Fitting a nanobody around a serine on a decarboxylase

A small serine sits in a surface loop of 3-oxo-tetronate 4-phosphate decarboxylase from an uncultured Intestinimonas species, with an acidic residue close by on either side and a helix nearby. This patch was the target for a 113-residue nanobody, altered by one or two swaps per round. All the structures here were computed, and every gain or loss in binding is a prediction rather than a measurement.

The target sequence, possibly one domain of the enzyme: MKYMPERRLFCELGRRMWEKGWVAANDGNLSMRVESGQLLVTPAGVSKGFMTPDMILLLDASGEPLDPGSPWVPSSELLLHLRCYELHGEINGVCHAHPPYATAFACARLPIDVPILGETLMSLGPVPCAPYARTGTPALALVAAPLLAKYNGVLLANHGAVTLGSDLQAAYLRMETLEHTARIHLNTRLLGGGVSLTSEEAAELR

The starting nanobody: EVQLVESGGGVVQPGGSLRLSCVASRINVADSMNAWYRQTPGNQRDWLATIGVSGRTYYADSVKGRFTVSRDNAKNTVYLQMNSLRPEDTALYYCRDSWINYWGQGTLVTVSS

This is the structural model for those sequences.
């Protein structure tokens, strides 16, 4: 089976996503760009905490399965992943999940774009919220595309979040950062709001 | 209704060239991800090349360096330029719009002496 080390990484990250509570039932999806624009993607209808390497699908650059005997089908949100790779020649990983704190911002249709954490500014950057579109439709990829072209992470209104990376692990770690940051933002609002880094303080991190 | 119509197939000698065209109707190729596939009798369709919305292109190893996918937005047409053709390139060639998952009817390419 091609890409066994990569397939094992999908399974490890899926398990971590499930343990962290970012996914429930069959939701969430991961993808990785490999040789010749081909993709590895998580299957539809499977808990991401219970994946085995054979459940990860190899697709051509246009999203058609290359494994003729596989009983598994690609994630229903495949078009969102394909659009991400089309927007960026330099990314090779996409993570989509429903982490509760980041998803709360998505449901409020609020961005996470105030720089209250220096580490978040350096690794993730601001996270806007894309307009609402029905999940599982091509419209979702269309409304998110302008933001995904510019930002490393994007909230999807009333749905969840997407993060991009130079590889799958980098995309996953950005989702960790996004959820951690979202939780801190919510907690600072209980304390009367966070204090933003000044432009000068933010510039020093560059 | 949406249509993808392939043309430009024919008989060509080994080492020759052909240019296939895929004319789209009722959809805009500029806003889509388009691909070329080929199929021989009794086999699954083989992916050959993809051109994305951004114009970025991808190729299967079997055709990289010999085939080029391109798009003319004014003519609403996707092309496959096929050079250095070999007998194993003999197949029915399909264009596909990945956005709407729609396939053309195919055009036959025969590479023989």
């Amino acid at each position: 089976m091609k890409y066994m080390p990569e397939r094992r990484l999908f399974c490890e990250l899926g398990r971590r996503m499930w343990e962290k509570g970012w996914v429930a039932a069959n939701d969430g999806n991961l993808s990785m760009r490999v040789e010749s624009g081909q993709l590895l993607v998580t299957p539809a209808g499977v808990s991401k905490g219970f994946m085995t390497p054979d459940m990860i699908l190899l697709l051509d650059a246009s999203g058609e399965p290359l494994d003729p005997g596989s009983p598994w089908v690609p994630s229903s949100e495949l078009l969102l992943h394909l659009r991400c790779y089309e927007l960026h020649g330099e990314i090779n990983g996409v993570c989509h999940a429903h982490p509760p704190y980041a998803t709360a911002f998505a449901c409020a249709r609020l961005p996470i774009d105030v720089p209250i954490l220096g580490e978040t500014l350096m690794s993730l950057g601001p996270v806007p919220c894309a307009p609402y579109a029905r999940t599982g439709t091509p419209a979702l990829a269309l409304v998110a595309a302008p933001l995904l072209a510019k930002y490393n992470g994007v909230l999807l209104a009333n749905h969840g979040a997407v993060t991009l990376g130079s590889d799958l692990q980098a995309a996953y770690l950005r989702m960790e950062t996004l959820e951690h940051t979202a939780r801190i933002h919510l907690n600072t609002r209980l304390l009367g709001g966070g204090v933003s880094l000044t432009s000068e303080e933010a510039a020093e991190l560059r | 209704e949406v249509q993808l119509v392939e043309s430009g197939g024919g008989v060509v000698q080994p080492g020759g060239s052909l240019r296939l065209s895929c004319v789209a109707s009722r959809i805009n190729v500029a806003d889509s991800m388009n691909a070329w596939y080929r199929q021989t009798p009794g086999n699954q369709r083989d992916w050959l090349a993809t051109i994305g919305v951004s114009g970025r292109t991808y190729y299967a190893d079997s055709v990289k360096g010999r085939f080029t996918v391109s798009r003319d937005n004014a003519k609403n047409t996707v092309y496959l330029q096929m050079n250095s053709l070999r007998p194993e390139d003999t197949a029915l060639y399909y264009c596909r719009d990945s956005w709407i998952n729609y396939w053309g009817q195919g055009t036959l390419v025969t590479v023989s002496s």

Residues are numbered straight along each chain, without an antibody numbering scheme. That serine is the target's Ser62, flanked by Asp60, Ala61 and Glu64, and the helix carries Leu79, Leu82, Arg83, Tyr85 and Glu86. The nanobody met them with both its framework and its three binding loops, CDR1 to CDR3. Every swap was made in the nanobody, starting from the best design so far and judged against it.

The first round tried S98G in CDR3, where Ser98 hydrogen-bonded to the backbone of the target's Ser62. The predicted effect was strongly negative, and no reliable bound structure emerged. Glycine has no side chain and frees the backbone, so it may have left a gap and loosened the loop.

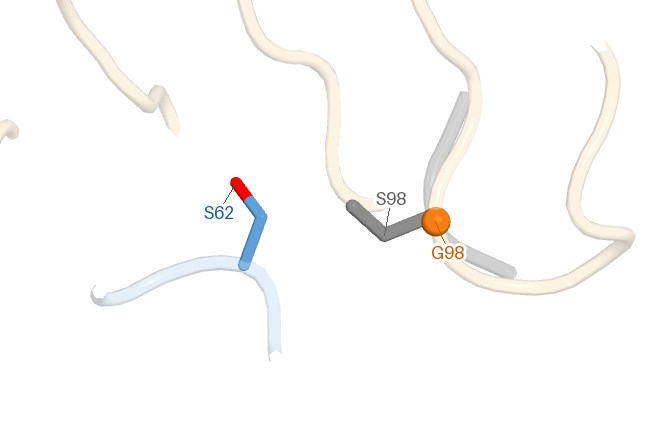
S98G beside the target's Ser62, with the old side chain in gray, the new residue in orange and the target in blue. These views use one predicted model apiece and draw its polar contacts as dashes; some don't hold up in repeat predictions, and the text doesn't count them.

M33Y replaced a CDR1 methionine that rested against the target's Glu86. It ranked far worse, with no convincing placement on the target. A rigid aromatic ring may be too bulky for a space that methionine could bend into.

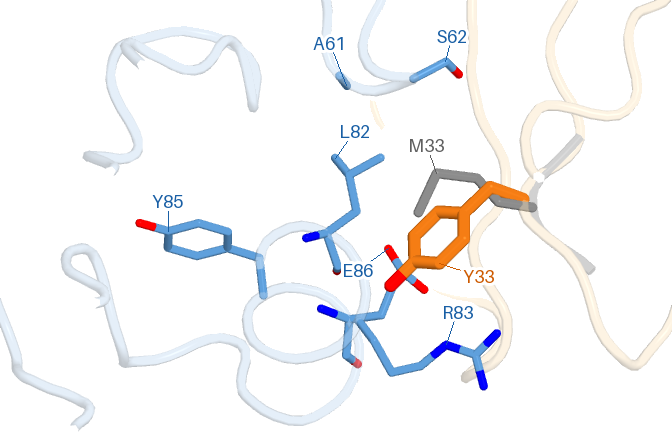
M33Y laid onto the earlier pose, among target residues including Ser62, Leu82 and Glu86.

M33L exchanged the same methionine, with its Glu86 contact, for leucine. This was predicted to be advantageous and became the best design so far. Leu33 still touched Glu86 and also packed against the target's Ser62 and Leu82. Its compact, branched side chain seemed to fill the space between the target's loop and helix.

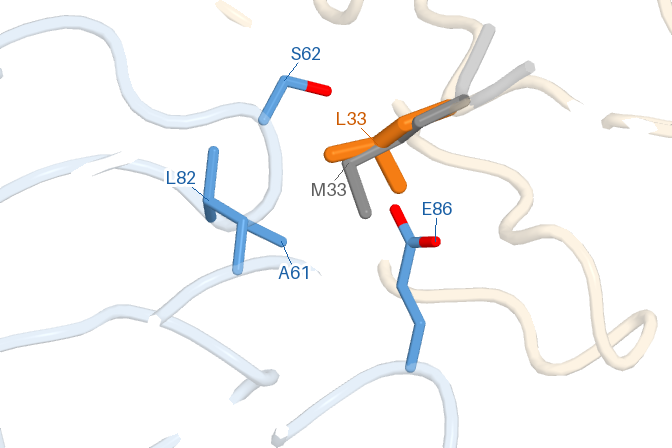
M33L with the target's Ala61, Ser62, Leu82 and Glu86.

Next came A35P, at a CDR1 alanine that only grazed the target's Ser62. The swap was predicted to be severely damaging, and the complex could not be modelled with confidence. So faint a contact explains little. More likely, proline's ring and missing amide hydrogen disturbed the nanobody's own backbone.

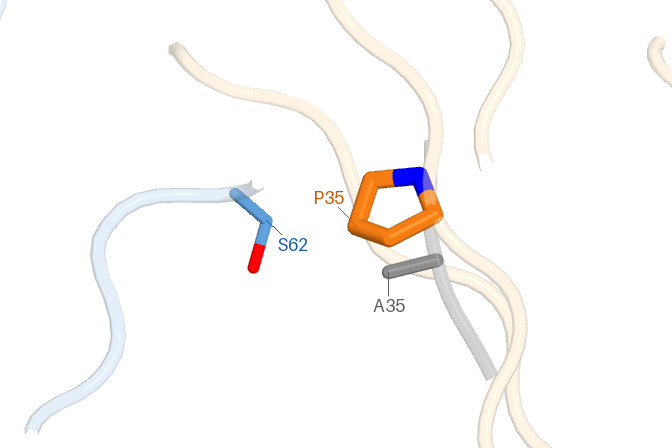
A35P next to the target's Ser62.

In CDR2, T50V changed a threonine that packed against the target's Ala61 and hydrogen-bonded to Ser62. The variant ranked much worse. Val50 kept the packing but could not make the hydrogen bond. Nearby, the nanobody's Arg56 lost its bond to the Tyr85 backbone and drew away from the like-charged Arg33, its Tyr58 left Ser36, and its Ser54 gained a bond to the Glu86 backbone. Valine is almost the same shape as threonine, which points to the missing hydroxyl as the cause.

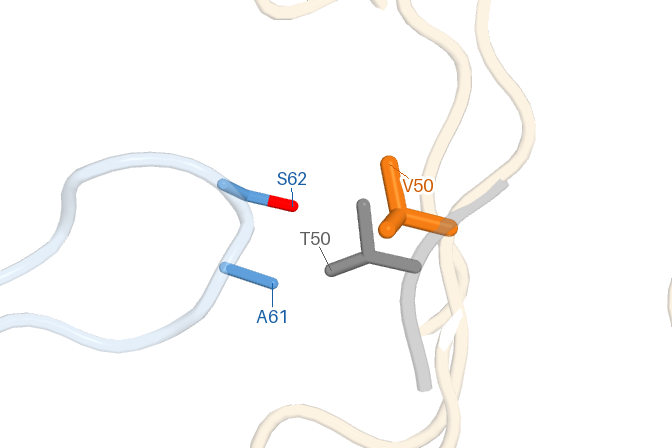
T50V with the target's Ala61 and Ser62.

The following round paired N34D with R96L. Asn34, in CDR1, barely reached the target's Ser62, while Arg96, in CDR3, hydrogen-bonded to the Ser62 backbone and lay against Glu64 in a salt bridge. Together they had a strongly negative predicted effect and gave no dependable pose. Removing a positive charge and adding a negative one plausibly suited this acidic loop poorly, though the two effects could not be separated.

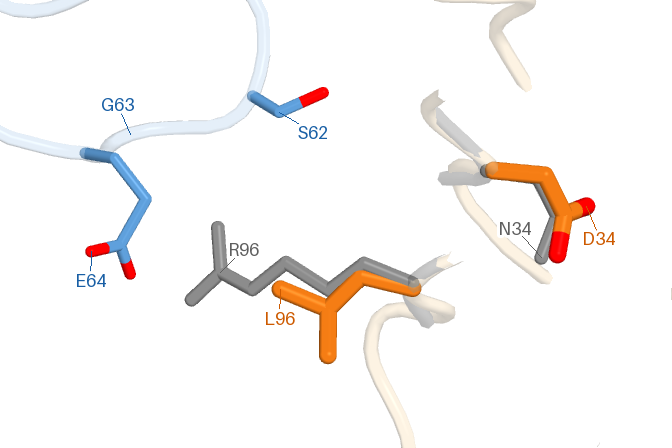
R96L and N34D laid onto the earlier pose, near the target's Ser62, Gly63 and Glu64.

L33G and Y58H also came together. Leu33 packed against the target's Ser62, Leu82 and Glu86, and Tyr58, in CDR2, hydrogen-bonded to the target's Arg33 while covering Ser36, Gly37 and Ala61. The pair ranked far worse, and its position on the target was uncertain. Glycine removed the leucine's packing surface and histidine has less reach than tyrosine, so either or both could have been responsible.

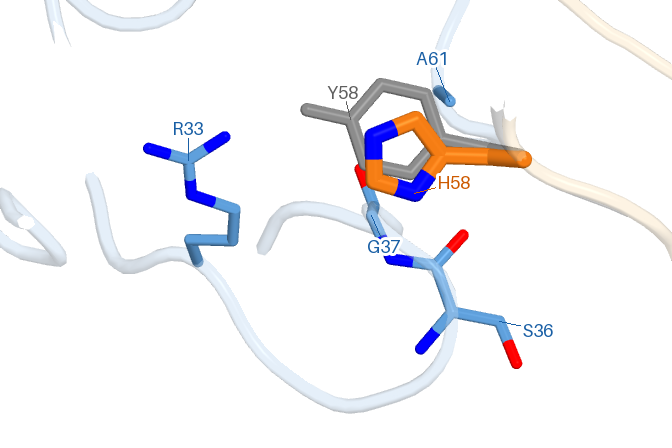
Y58H laid onto the earlier pose, with the target's Arg33, Ser36, Gly37 and Ala61.

N101S shortened a CDR3 asparagine that just brushed the target's Glu64. It was predicted to be highly damaging, leaving no trustworthy model of the complex. The contacts did not account for a loss of that size.

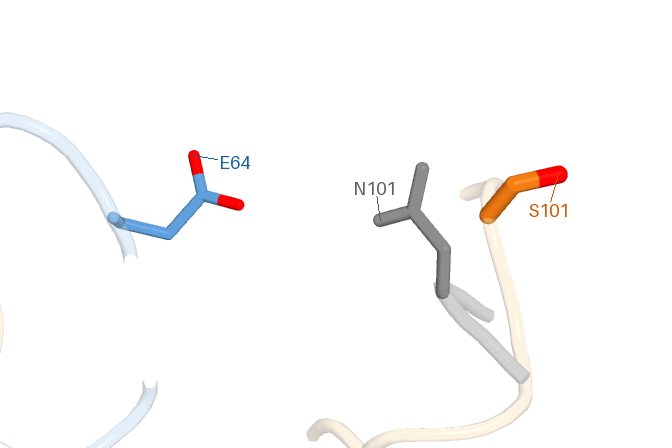
N101S near the target's Glu64.

R96Y, made alone, put tyrosine in place of the arginine that held the target's Ser62 backbone and Glu64. The design ranked much worse and found no clear way to sit on the target. Tyrosine is large and can hydrogen-bond, but like the leucine tried earlier it is uncharged. Arginine's positive, many-pronged tip was probably what this loop needed.

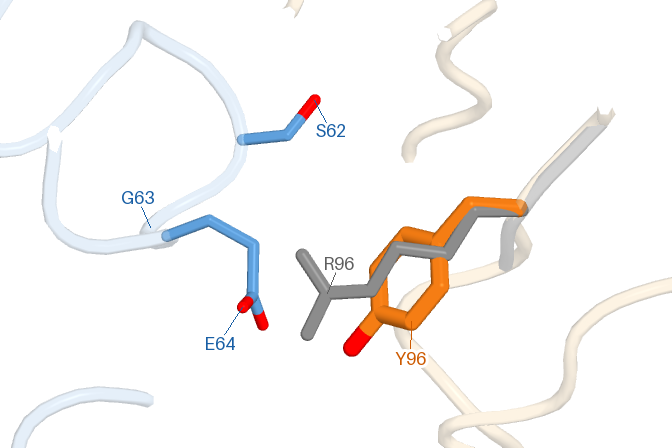
R96Y laid onto the earlier pose, beside the target's Ser62, Gly63 and Glu64.

With L33N, the leucine between the target's Ser62, Leu82 and Glu86 became an asparagine. The predicted effect was sharply negative, with no credible bound arrangement. Since the two side chains are similar in size, the likely trouble was a polar amide in a spot better suited to hydrocarbon.

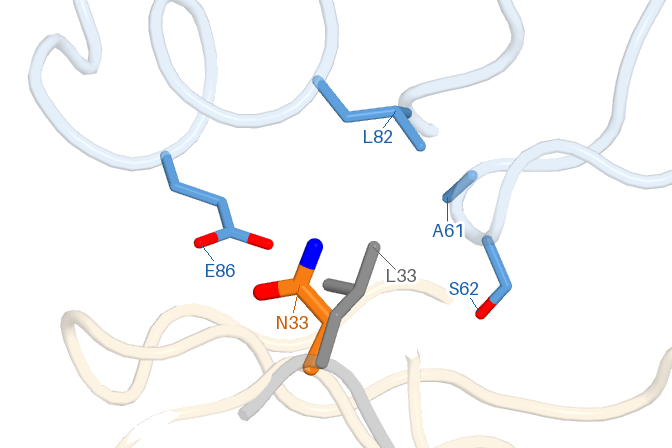
L33N laid onto the earlier pose, with the target's Ala61, Ser62, Leu82 and Glu86.

S54L altered a CDR2 serine that by then made only glancing contact with the target's Glu86. It ranked far worse, and no pose could be trusted. Little direct contact was at stake, so the reason was unclear, although a greasy side chain may be a poor fit at this polar edge.

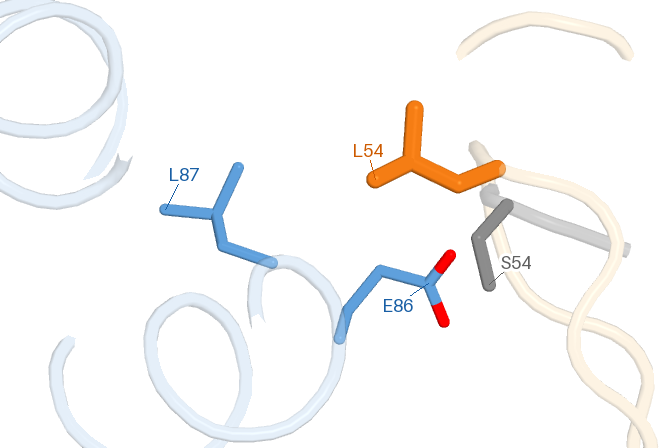
S54L near the target's Glu86 and Leu87.

N101G removed the side chain of the CDR3 asparagine that skimmed the target's Glu64. This was predicted to be very damaging, and the complex was again poorly defined. With serine and glycine faring alike, Asn101 may have been supporting the shape of CDR3, a role that its target contacts would not reveal.

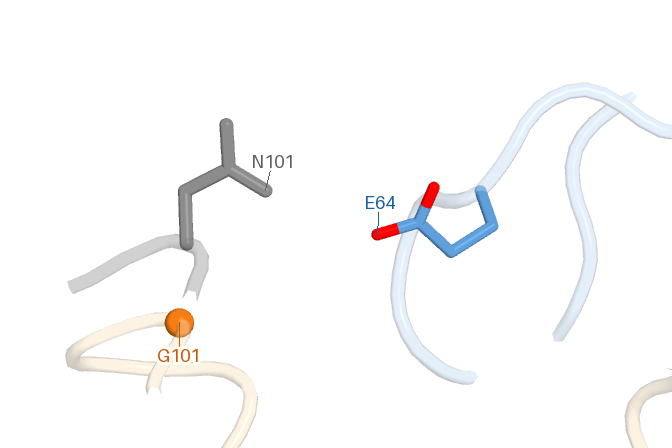
N101G near the target's Glu64.

W99F trimmed a CDR3 tryptophan that lay against the target's Leu79, Arg83 and Ala141. The predicted effect was positive, and the swap joined Leu33 in the best design so far. Phe99 kept Arg83 but traded the other contacts for Leu82 and Glu86, while the nanobody's Arg56 gave up Gly89 and a hydrogen bond to the Glu86 backbone. The smaller ring apparently settled more snugly on the helix, on the same patch that Leu33 had reached.

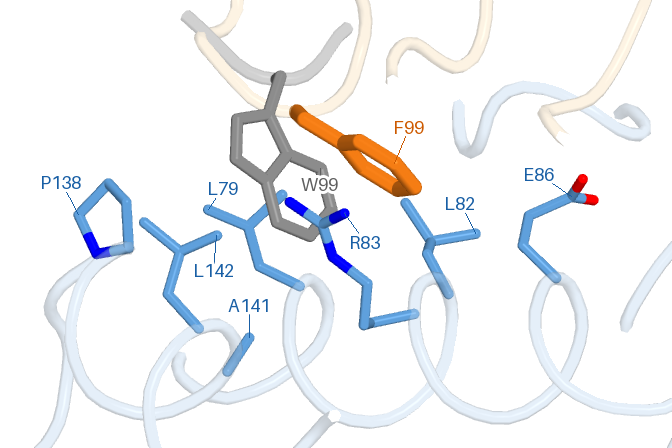
W99F among target residues including Leu79, Leu82, Arg83, Glu86 and Ala141.

S54R put arginine at the CDR2 serine that lightly touched the target's Glu86. It was predicted to be tolerated, ranking about the same, and was not kept. Arg54 made a hydrogen bond to the backbone of the target's Leu87, perhaps worth little at an edge where water competes. Because arginine is longer than leucine, the earlier loss here seemed more a matter of polarity or branching than of size.

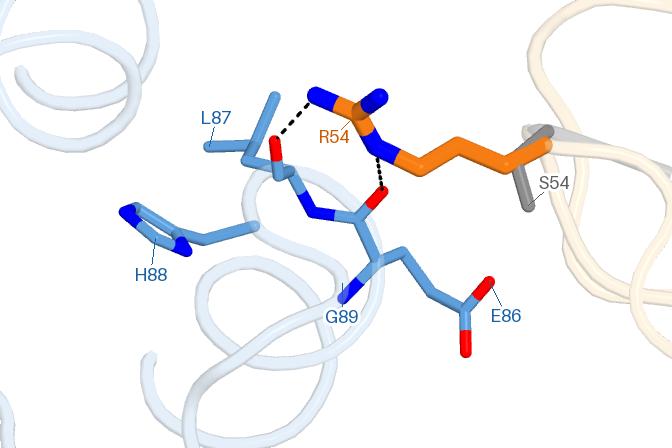
S54R with the target's Glu86, Leu87, His88 and Gly89.

Another round combined N34M and S98A. Asn34 hardly touched the target's Ser62, and Ser98 hydrogen-bonded to its backbone. The pair ranked better, and both swaps were carried into the best design so far. Met34 had no lasting contact with the target, Ala98 packed against Ser62, and Leu33 regained a Ser62 contact that had slipped. Closer packing around that serine may explain the gain, or methionine may have helped within the nanobody, so neither swap can take the credit. The Ser98 hydrogen bond was dispensable in this setting, suggesting that glycine had suffered from its emptiness or flexibility.

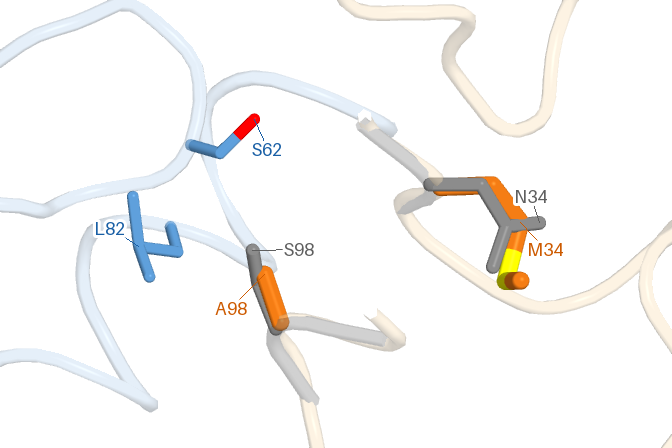
S98A and N34M with the target's Ser62 and Leu82.

Y58W enlarged the CDR2 tyrosine that bonded to the target's Arg33 and covered Ser36, Gly37 and Ala61. The predicted effect was strongly negative. Trp58 retained only Gly37 and Ala61. Farther off, Leu33 lost the target's Ser62 and Glu86, and Phe99 lost Leu82. New contacts from the nanobody's Ser54, Arg56 and Asp61, to Glu86, Gly89 and Ser36 respectively, did not compensate. The wider ring, lacking tyrosine's hydroxyl, probably shifted the nanobody off its central packing.

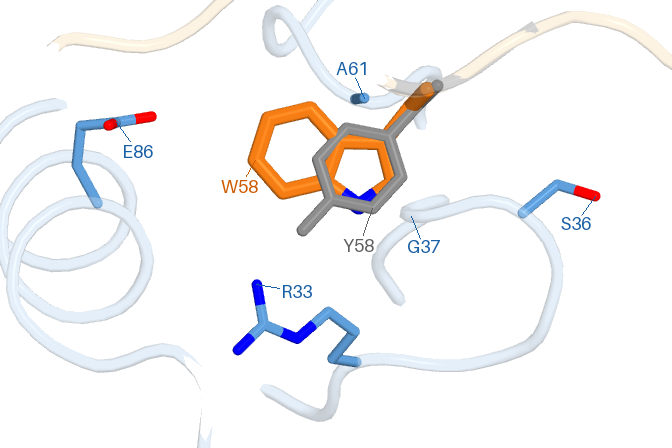
Y58W with the target's Arg33, Ser36, Gly37, Ala61 and Glu86.

F99W restored tryptophan in CDR3, where phenylalanine sat against the target's Leu82, Arg83 and Glu86. It ranked worse, so Phe99 stayed. Trp99 returned to Leu79, Arg83 and Ala141, the nanobody's Arg56 recovered Gly89 and its Glu86 backbone bond, and its Val53 stopped packing on Glu86. This mirrored the earlier swap, supporting the idea that covering Leu82 and Glu86 was worth more than those other contacts.

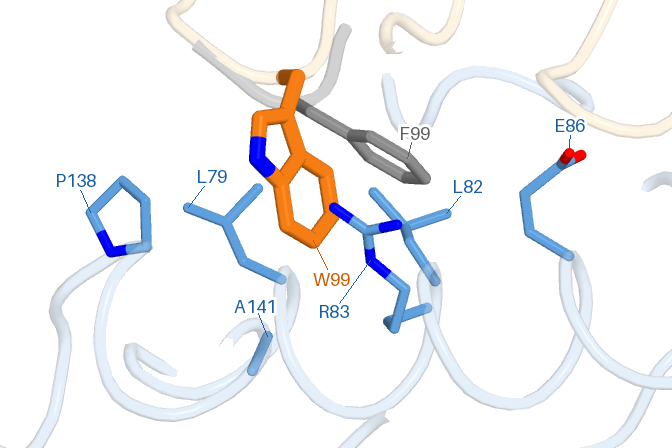
F99W among target residues including Leu79, Leu82, Arg83, Glu86 and Ala141.

The best design overall carried M33L, N34M, S98A and W99F. It ranked far better than the start, and its interface was predicted with confidence.

Its sequence: EVQLVESGGGVVQPGGSLRLSCVASRINVADSLMAWYRQTPGNQRDWLATIGVSGRTYYADSVKGRFTVSRDNAKNTVYLQMNSLRPEDTALYYCRDAFINYWGQGTLVTVSS

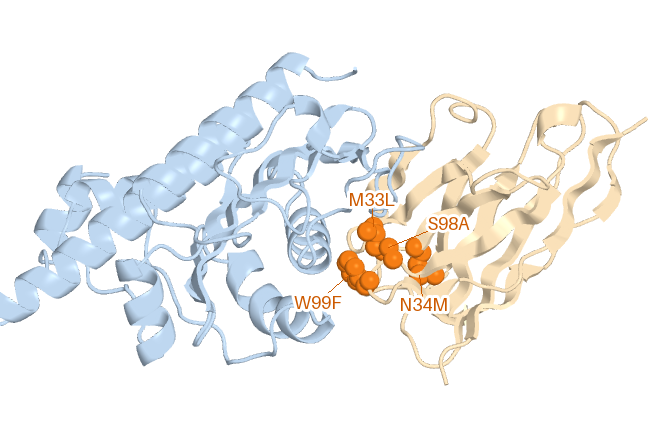
The whole final complex, with the target in pale blue, the nanobody in pale orange and the side chains that differ from the start as orange spheres.

Around the target's Ser62 loop, the predictions favor precise polar partners: a threonine hydroxyl at nanobody position 50, and an arginine at 96 to hold the backbone and pair with Glu64. The framework completed this grip, with Tyr37 on Asp60 and Glu64, Trp47 on Asp60 and Ala61, and Trp103 on Glu64, though none was varied. Tyrosine was preferred at 58, where it reached the target's Arg33.

Toward the helix bearing Leu82, Arg83 and Glu86, the predictions favor nonpolar side chains of moderate size, with leucine at nanobody position 33 and phenylalanine at 99, beside the unchanged Val53. Alanine at 98 was favored together with methionine at 34. The predictions argue against tyrosine or asparagine at 33, tryptophan at 58 or 99, an uncharged residue at 96 and glycine at 98. They also warn against proline at 35, leucine at 54 and shrinking Asn101, all positions that scarcely touched the target and still proved sensitive.